The target is the anaerobic ribonucleoside-triphosphate reductase activating protein from Hadesarchaea archaeon; the sequence shown may be only one domain of it.

Target sequence: MIRLRGIKDLSLSDWPGKPCTLIFLQGCNLRCPWCFNVDAIDPWGGIEESLSRVKLLLETVRPLVDSVMLSGGEPLLQPDACVEILKISKELEFKTGIETNGTLPENLGKILEFLDLVALDVKMPLSDDELYQRMVGIPLEGITRKVRKTLECLKESKVEFEVRTTLVPSLNAEPAIVEKLVRDLEGQTQTICFQQFRNQRTLDPALQRVPEPSREQLIELAKLAKGTIPHVKIFTVEGGFEEI

Starting nanobody, numbered sequentially along the chain: QVQLQESGGGLVAAGGSLRLSCAASGNTFRIYDMGWYRQAPGKERELVASITFDGRTNYADSVKGRFTISRDNAKNTVYLAMASLKPEDTAVYYCAARPFASLGPGGEIIREARYWGQGTQVTVSS

Backbone model:
């Protein structure tokens, strides 16, 4: 049995250039204040689904989409479910991907051979473990070491991956923090995408009153990565994915 | 969106039979688990029978041996055959579907994990 929050039948915003189906797995080990998927956090939430029903869903959507992305809370909390879904997806000739917070490098290692793309969330500078812990809302000592270990595994595996960072105005969306985050990622990734914070749903209700950063504000912060990370992108509601 | 339309209810004498139908909209009916529920006046809605996407059935004890649930994936329809009806079977009967919960661009629910029809009245006279 697999525990799911739900599905997105069609997304154009999670895999650049490919229509995809997202499968949202239930449960997360972090408590990020800006988390939009609040209902996916509780490991006892969501609905138990059979692998055979998920397989039938994938067969049904295959004529419409070319890729499957695992997301949710943190999909690597269910690594065996990930393996089974990814195996079925490869049998059905999908391109396969995962979005992960990077705190479970050993579980990532179990599934890497079944992945075409990894989107790794890096939320704060990897050189500042205490700041990172505050950003993710849980005192998980050594969290940055786990994320750095995930980066090492991705580099060794040769899987395509990109770093994604949501820029939240009251937390990490300032030049000094972005510069440090980018310096800590020098030589570690070929691609970074800065994502627009959305304030409609957040785990910390106070963030719902924080203005969303404009496209122009994202561009200005993303430019700080030019010359350090080869491919710099942003994602906004109004413009989608854009190269900087 | 899933829309469910029940039919086949009505007035029937005790010991009689009825067959309820539920037509489902959408092109993914074959992945739905389906069920029939009923609600008598002053009582809570209760499960009567269910059928999984792959045909496994379950029945409430009060209807075992008298009611049969079935599905026709080609017609996007689930049925409840009711025999040996008793006055205690009098209720509004609701079709239910369990698709996957569907999420919108912002992570909002745009299709619930369970949908309900509007119901059809079954009245069994003594």
């Amino acid at each position: 049995m697999i525990r799911l929050r739900g599905i997105k039948d069609l997304s154009l915003s999670d895999w650049p250039g490919k229509p995809c189906t997202l499968i949202f797995l239930q449960g997360c080990n972090l408590r990020c204040p800006w988390c939009f998927n609040v209902d996916a956090i509780d490991p006892w939430g969501g609905i138990e689904e059979s692998l055979s029903r998920v397989k039938l869903l994938l067969e049904t959507v295959r004529p419409l989409v070319d890729s499957v992305m695992l997301s949710g809370g943190e999909p690597l909390l269910q690594p065996d479910a990930c393996v089974e879904i990814l195996k079925i997806s490869k049998e059905l000739e999908f391109k396969t991907g995962i979005e992960t917070n990077g705190t479970l490098p050993e579980n990532l290692g179990k599934i890497l051979e079944f992945l075409d793309l990894v989107a790794l969330d890096v939320k704060m500078p990897l050189s500042d473990d205490e700041l990172y812990q505050r950003m993710v809302g849980i005192p998980l000592e050594g969290i940055t070491r786990k994320v750095r270990k995930t980066l090492e595994c991705l580099k060794e595996s040769k899987v395509e991956f990109e770093v994604r960072t949501t820029l939240v105005p009251s937390l990490n969306a300032e030049p000094a923090i972005v510069e440090k985050l980018v310096r800590d990622l020098e030589g570690q990734t070929q691609t970074i995408c800065f994502q627009q914070f959305r304030n409609q749903r957040t785990l910390d209700p106070a963030l719902q009153r924080v203005p969303e950063p404009s496209r122009e504000q994202l561009i200005e912060l993303a430019k700080l990565a030019k010359g350090t990370i080869p491919h710099v992108k942003i994602f906004t509601v109004e413009g989608g994915f854009e190269e900087i | 969106q899933v829309q469910l339309q029940e039919s086949g209810g009505g007035l029937v004498a005790a010991g009689g039979s009825l067959r309820l139908s539920c037509a489902a909209s959408g092109n993914t009916f074959r992945i739905y688990d389906m069920g029939w529920y009923r609600q008598a006046p002053g009582k809570e809605r209760e499960l009567v029978a269910s059928i999984t996407f792959d045909g496994r059935t379950n029945y409430a004890d009060s209807v075992k041996g008298r009611f049969t649930i079935s599905r026709d994936n080609a017609k996007n329809t689930v049925y409840l055959a009711m025999a040996s009806l008793k006055p205690e079977d009098t209720a509004v009967y609701y079709c239910a579907a369990r698709p996957f919960a569907s999420l919108g661009p912002g992570g909002e629910i745009i299709r619930e994990a369970r949908y309900w029809g509007q119901g059809t009245q079954v009245t069994v006279s003594s």

The structures and the binding effects described here are all computed estimates, not measurements, and would need to be confirmed by experiment.

## R111H

Against the template, the R111H variant was predicted to lose on affinity, by a wide margin. Arg111 sits in CDR3 of the binder, where it formed a salt bridge with the target's Asp9. With histidine there, the model could not settle on a reliable placement, so the fate of that contact is unknown. A likely reason for the drop is charge: histidine is mostly neutral near physiological pH and would be a weaker partner for an aspartate. The template kept Arg111.

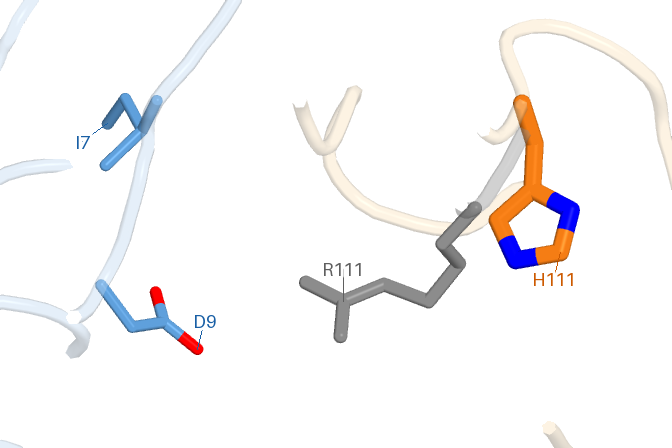
Close-up of R111H, with the old side chain in gray, the new one in orange, and target residues Ile7 and Asp9 in blue. Each close-up shows one of several predicted models, with close polar atoms joined by dashes; the description keeps to bonds found in a majority of the models.

## F100Y

With F100Y in place, predicted binding fell sharply. Phe100, in the binder's CDR3, packed against a broad patch of the target: Leu4, Ile7, Glu49, Arg53, Val54 and Leu57. The tyrosine version gave no pose that could be trusted. The change adds only a hydroxyl group, so the likeliest problem is a polar group placed in a largely greasy contact, although the contacts cannot prove it. Phe100 stayed in the template.

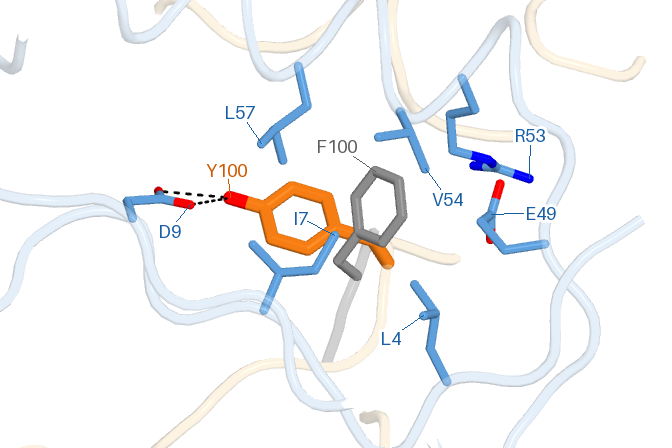
Close-up of F100Y with target residues Leu4, Ile7, Asp9, Glu49, Arg53, Val54 and Leu57.

## L103W

The L103W candidate was expected to bind the target much worse than the template did. Leu103 is another CDR3 residue. Its side chain packed on the target's Arg5, Gly6, Ile7 and Phe24, while its backbone hydrogen-bonded with the backbone of Ile7. No dependable arrangement emerged for the tryptophan. Both side chains are hydrophobic, so size is the more plausible culprit: tryptophan is much larger and may not fit where leucine did. The mutation was dropped.

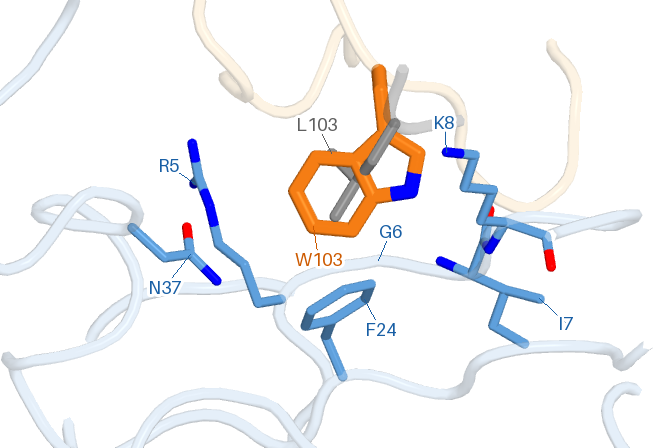
Close-up of L103W with target residues Arg5, Gly6, Ile7, Lys8, Phe24 and Asn37.

## A101R

For the A101R variant, we'd expect binding to be much stronger than the template's. Ala101, in CDR3, had contributed a backbone-to-backbone hydrogen bond with the target's Ile7 and little else. Arg101 kept that bond in the model and added two contacts: its side chain hydrogen-bonded to the backbone of the target's Arg5 and packed on Ile47. There were costs, since the new positive charge lay close to that of Arg5, and the binder's Phe100 lost its contact with Leu4. The added side-chain contacts probably outweighed both. A101R was carried forward into a new template.

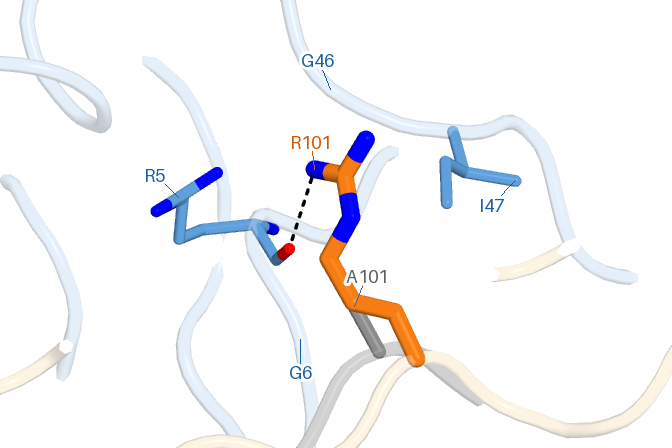
Close-up of A101R with target residues Arg5, Gly6, Gly46 and Ile47.

## I31D

Against the new template, the I31D variant was predicted to lose heavily on affinity. Ile31 lies in CDR1, where its side chain packed on the target's Leu56 and Leu57 and its backbone hydrogen-bonded to Arg53. The aspartate version had no convincing pose. A charged side chain is a poor match for two leucines, which probably accounts for much of the loss. Ile31 was retained.

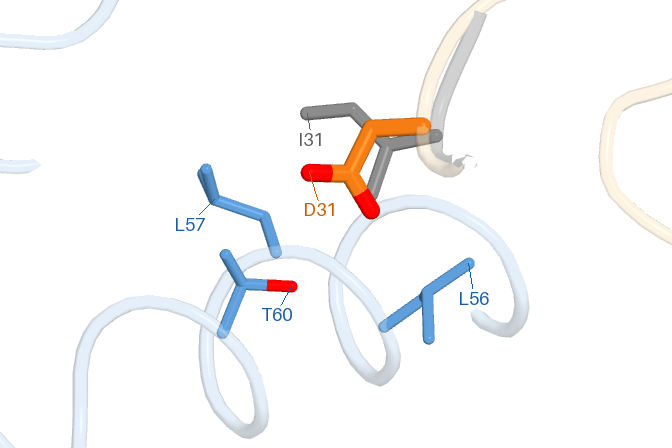
Close-up of I31D, laid onto the earlier design's pose, with target residues Leu56, Leu57 and Thr60.

## I31Q

With I31Q in place, predicted binding again fell a long way. This candidate tested the same CDR1 position, and the same packing on the target's Leu56 and Leu57, with a side chain that is polar but uncharged. It too failed to yield a trustworthy placement. Taken with I31D, the result suggests that polarity itself is unwelcome beside these leucines, whether or not it comes with a charge. The template still carried isoleucine.

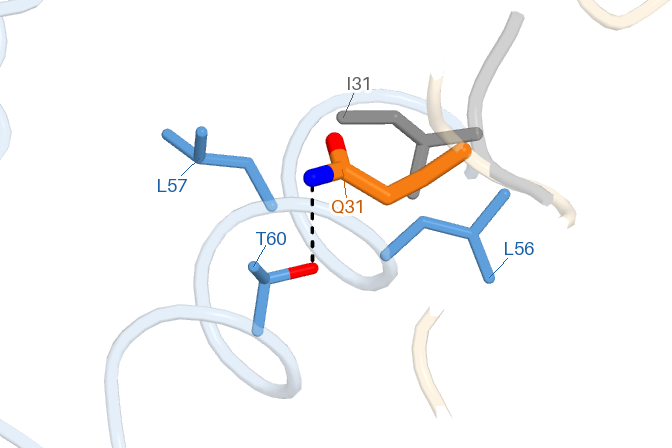
Close-up of I31Q with target residues Leu56, Leu57 and Thr60.

## A113M

The A113M candidate came out as a much poorer predicted binder than the template. Ala113, near the end of CDR3, made a small hydrophobic contact with the target's Ile47, the same residue that Arg101 packed on. Methionine is hydrophobic too, yet the model found no firm position for it. Its extra length may have been hard to accommodate, but the contacts do not show what it would have displaced. Ala113 stayed.

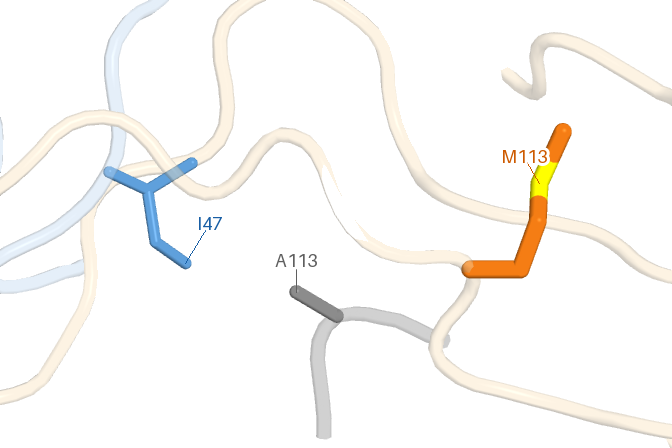
Close-up of A113M, laid onto the earlier design's pose, with target residue Ile47.

## G104F

For the G104F variant, we'd expect binding to be far weaker than the template's. Gly104 is in CDR3 and made only slight contact with the target's Lys8, so there was little interaction to lose. Phenylalanine nevertheless left the complex without a credible pose. Going from no side chain to a large aromatic one is a drastic change in size, and that is the simplest explanation. The glycine was kept.

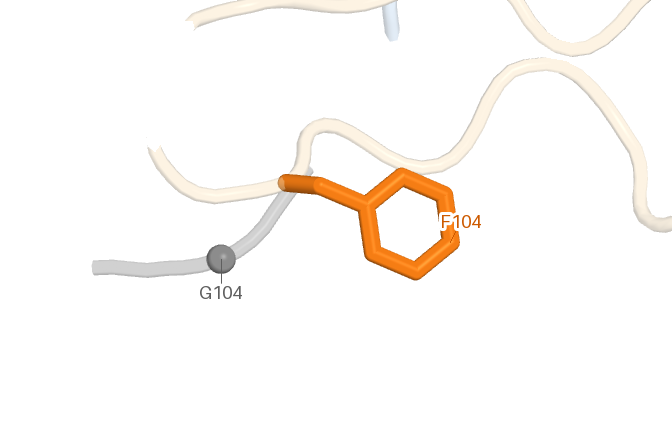
Close-up of G104F, with no target residue close enough to be drawn.

## G107E

Against the template, the G107E variant was predicted to lose badly on affinity. Gly107, also in CDR3, lightly touched the target's Arg5 and Phe36. On charge alone, a glutamate near Arg5 might look attractive, but no reliable placement came with it. The contacts do not explain the result; the added bulk at a glycine is one possibility. The mutation was not kept.

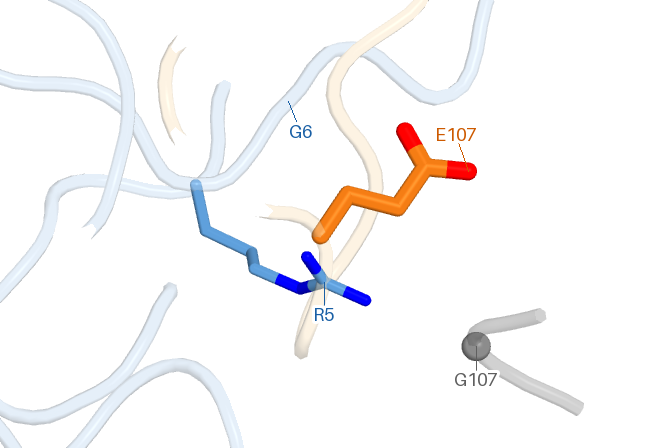
Close-up of G107E, laid onto the earlier design's pose, with target residues Arg5 and Gly6.

## G104Q

With G104Q in place, predicted binding dropped steeply. This was the same CDR3 glycine beside the target's Lys8, now replaced by a polar side chain rather than an aromatic one. Again the model reached no pose worth trusting. Phenylalanine and glutamine have little in common except being much larger than glycine, so size, more than polarity, seems to be the difficulty at this position. Gly104 remained.

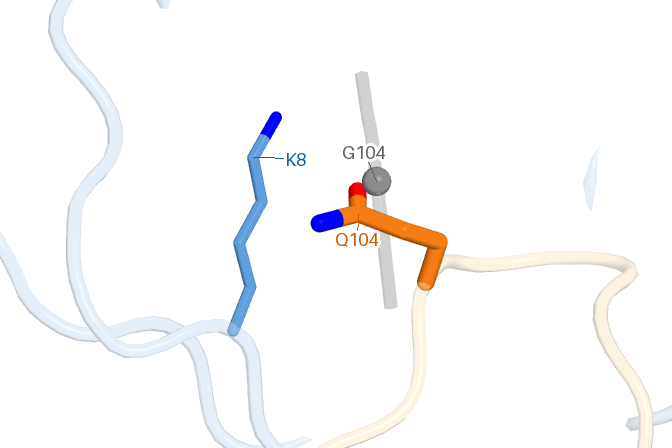
Close-up of G104Q with target residue Lys8.

## F100Y on the A101R template

The F100Y candidate, now built alongside Arg101, was once more expected to bind far worse than its template. In this background Phe100 packed on the target's Ile7, Glu49, Arg53, Val54 and Leu57, without the earlier contact to Leu4. Tyrosine again produced no confident arrangement. The changed neighbor did not rescue it, which fits the idea that the added hydroxyl is poorly tolerated here. Phenylalanine was retained.

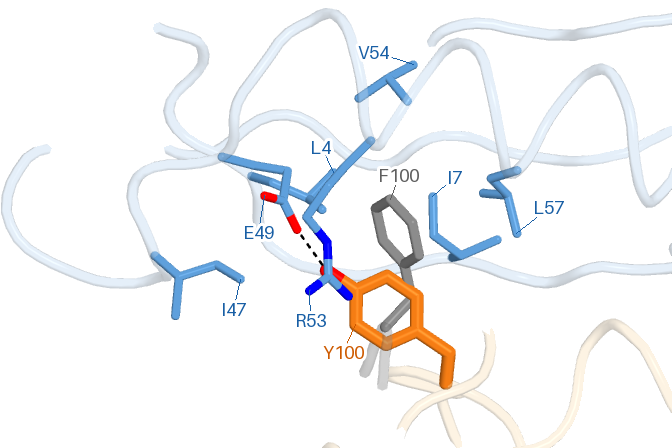
Close-up of F100Y beside Arg101, with target residues Leu4, Ile7, Ile47, Glu49, Arg53, Val54 and Leu57.

## S102Y

For the S102Y variant, we'd expect binding to be much weaker than the template's. Ser102 sits in CDR3 between Arg101 and Leu103, and it only grazed the target's Ile7 and Asp9. Tyrosine left the model without a firm pose. Because serine and tyrosine both carry a hydroxyl, the large added ring is the more likely source of trouble. The template kept Ser102.

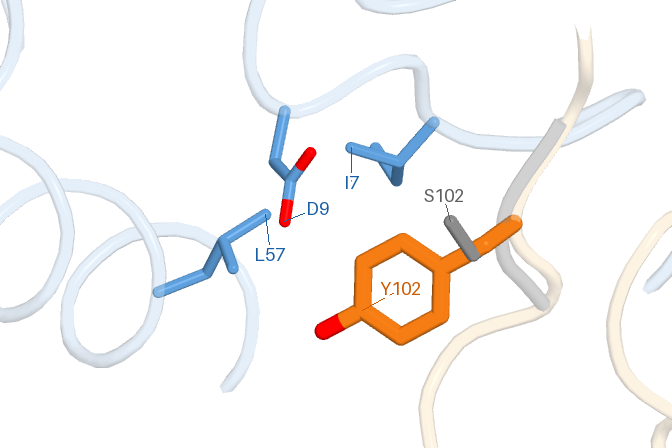
Close-up of S102Y with target residues Ile7, Asp9 and Leu57.

## R98W

Against the template, the R98W variant was predicted to lose on affinity by a large margin. Arg98, at the start of CDR3, formed a salt bridge with the target's Glu49, and its backbone hydrogen-bonded to Arg53, although its positive charge also lay near that of Arg53. No trustworthy placement was found for tryptophan. Tryptophan has no charge with which to pair with Glu49, and that loss probably mattered more than any relief from the repulsion. Arg98 stayed in place.

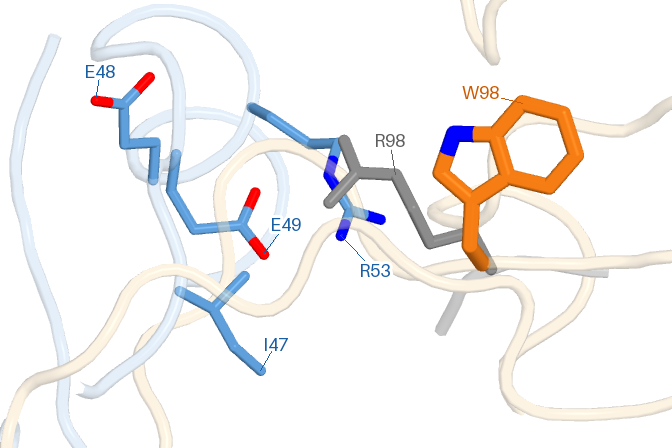
Close-up of R98W, laid onto the earlier design's pose, with target residues Ile47, Glu48, Glu49 and Arg53.

## S102G

With S102G in place, predicted binding rose, plainly though less dramatically than with A101R. Ser102 had touched the target's Ile7 and Asp9 only lightly, and Gly102 kept just the slight contact with Ile7. The contacts therefore do not account for the gain. One tentative reading is that a smaller residue suits this tight stretch of CDR3 better. S102G joined A101R in the template.

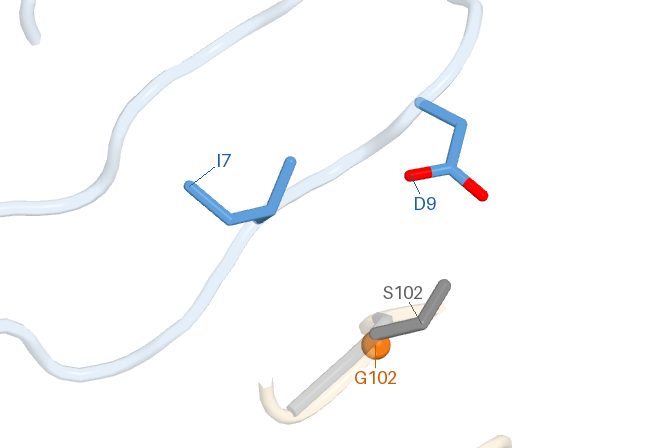
Close-up of S102G with target residues Ile7 and Asp9.

## G102F

The G102F candidate was predicted to be a much worse binder than the updated template. Gly102 made only its faint contact with the target's Ile7, and phenylalanine in its place gave no dependable pose. As with tyrosine at this position, a large aromatic side chain appears to be too much, with or without a hydroxyl. The glycine was kept.

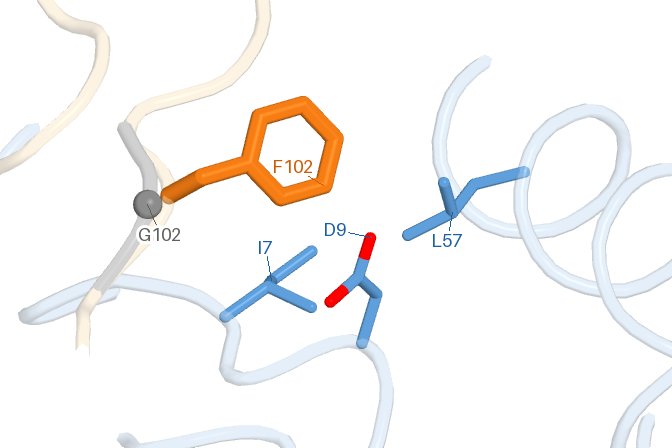
Close-up of G102F with target residues Ile7, Asp9 and Leu57.

## I109E

For the I109E variant, we'd expect binding to be far weaker than the template's. Ile109, in CDR3, packed on the target's Arg5. A glutamate could in principle pair with that arginine, but the model did not arrive at a reliable pose, so no such pairing can be claimed. The loss of hydrophobic contact may be what hurt. Ile109 was retained.

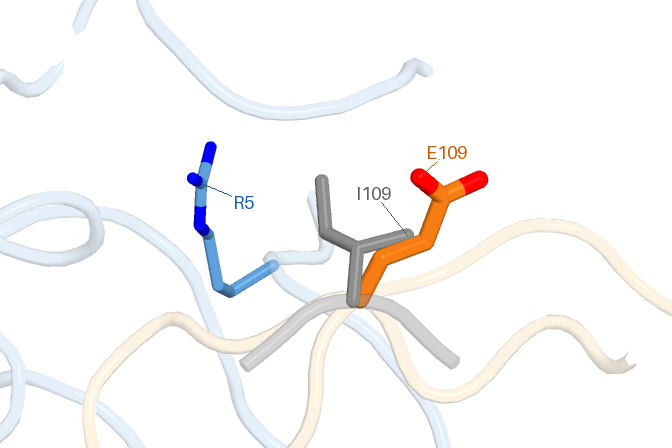
Close-up of I109E with target residue Arg5.

## G102H

Against the template, the G102H variant was predicted to lose heavily on affinity. Here the new contacts could be seen: His102 gained a hydrogen bond to the target's Asp9. Elsewhere, however, the binder's Leu103 no longer packed on Ile7, and Arg111 lost its salt bridge with Asp9. One new hydrogen bond probably could not repay the loss of both. Gly102 stayed.

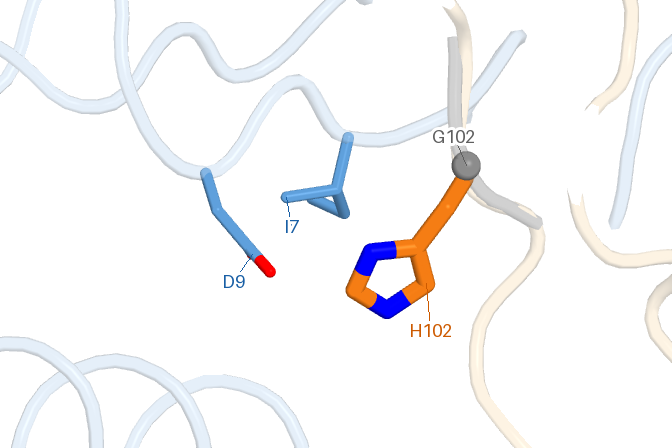
Close-up of G102H with target residues Ile7 and Asp9.

## The best design

The best candidate was the starting nanobody with A101R + S102G, predicted to bind far better than the start. Its modelled interface carries moderate confidence.

Final nanobody sequence: QVQLQESGGGLVAAGGSLRLSCAASGNTFRIYDMGWYRQAPGKERELVASITFDGRTNYADSVKGRFTISRDNAKNTVYLAMASLKPEDTAVYYCAARPFRGLGPGGEIIREARYWGQGTQVTVSS

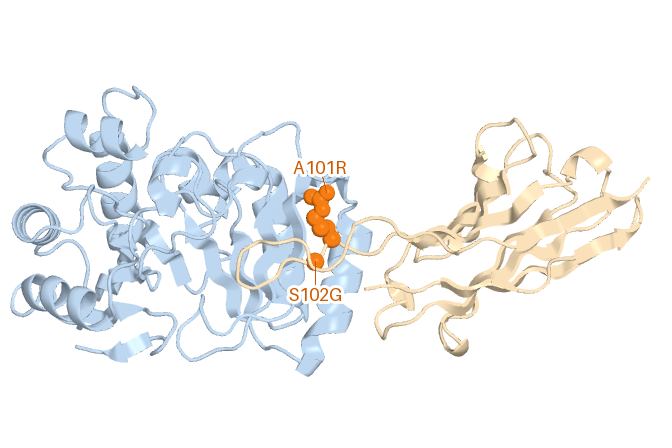
The whole final complex, with the target in pale blue, the binder in pale orange, and the side chains that differ from the start as orange spheres.

## What this target wants from a binder

The predictions favor a CDR3-led interface supported by CDR1 and CDR2. At its center, Phe100 and Leu103 cover hydrophobic ground around the target's Ile7, and neither tyrosine at 100 nor tryptophan at 103 was an acceptable substitute. In CDR1, position 31 calls for a hydrophobic side chain against Leu56 and Leu57; both polar replacements failed. Phe53 in CDR2 packs nearby on Ser52, Arg53 and Leu56, but it was never varied.

Positive charge pays where the target offers an acid: Arg98 with Glu49, and Arg111 with Asp9. Position 101 favors a long side chain that can reach the backbone of Arg5 and pack on Ile47, and arginine did so despite the nearby like charge.

Other positions seem to need restraint. Glycine was the best residue tried at 102, where serine was tolerated but tyrosine, phenylalanine and histidine were not. Gly104 rejected both larger residues tested. Gly107, Ala113 and Ile109 are also best left alone on present evidence, though each rests on a single substitution. The broader caution is to avoid filling lightly touching positions just because there seems to be room, and to avoid trading an established salt bridge or hydrophobic contact for one new hydrogen bond.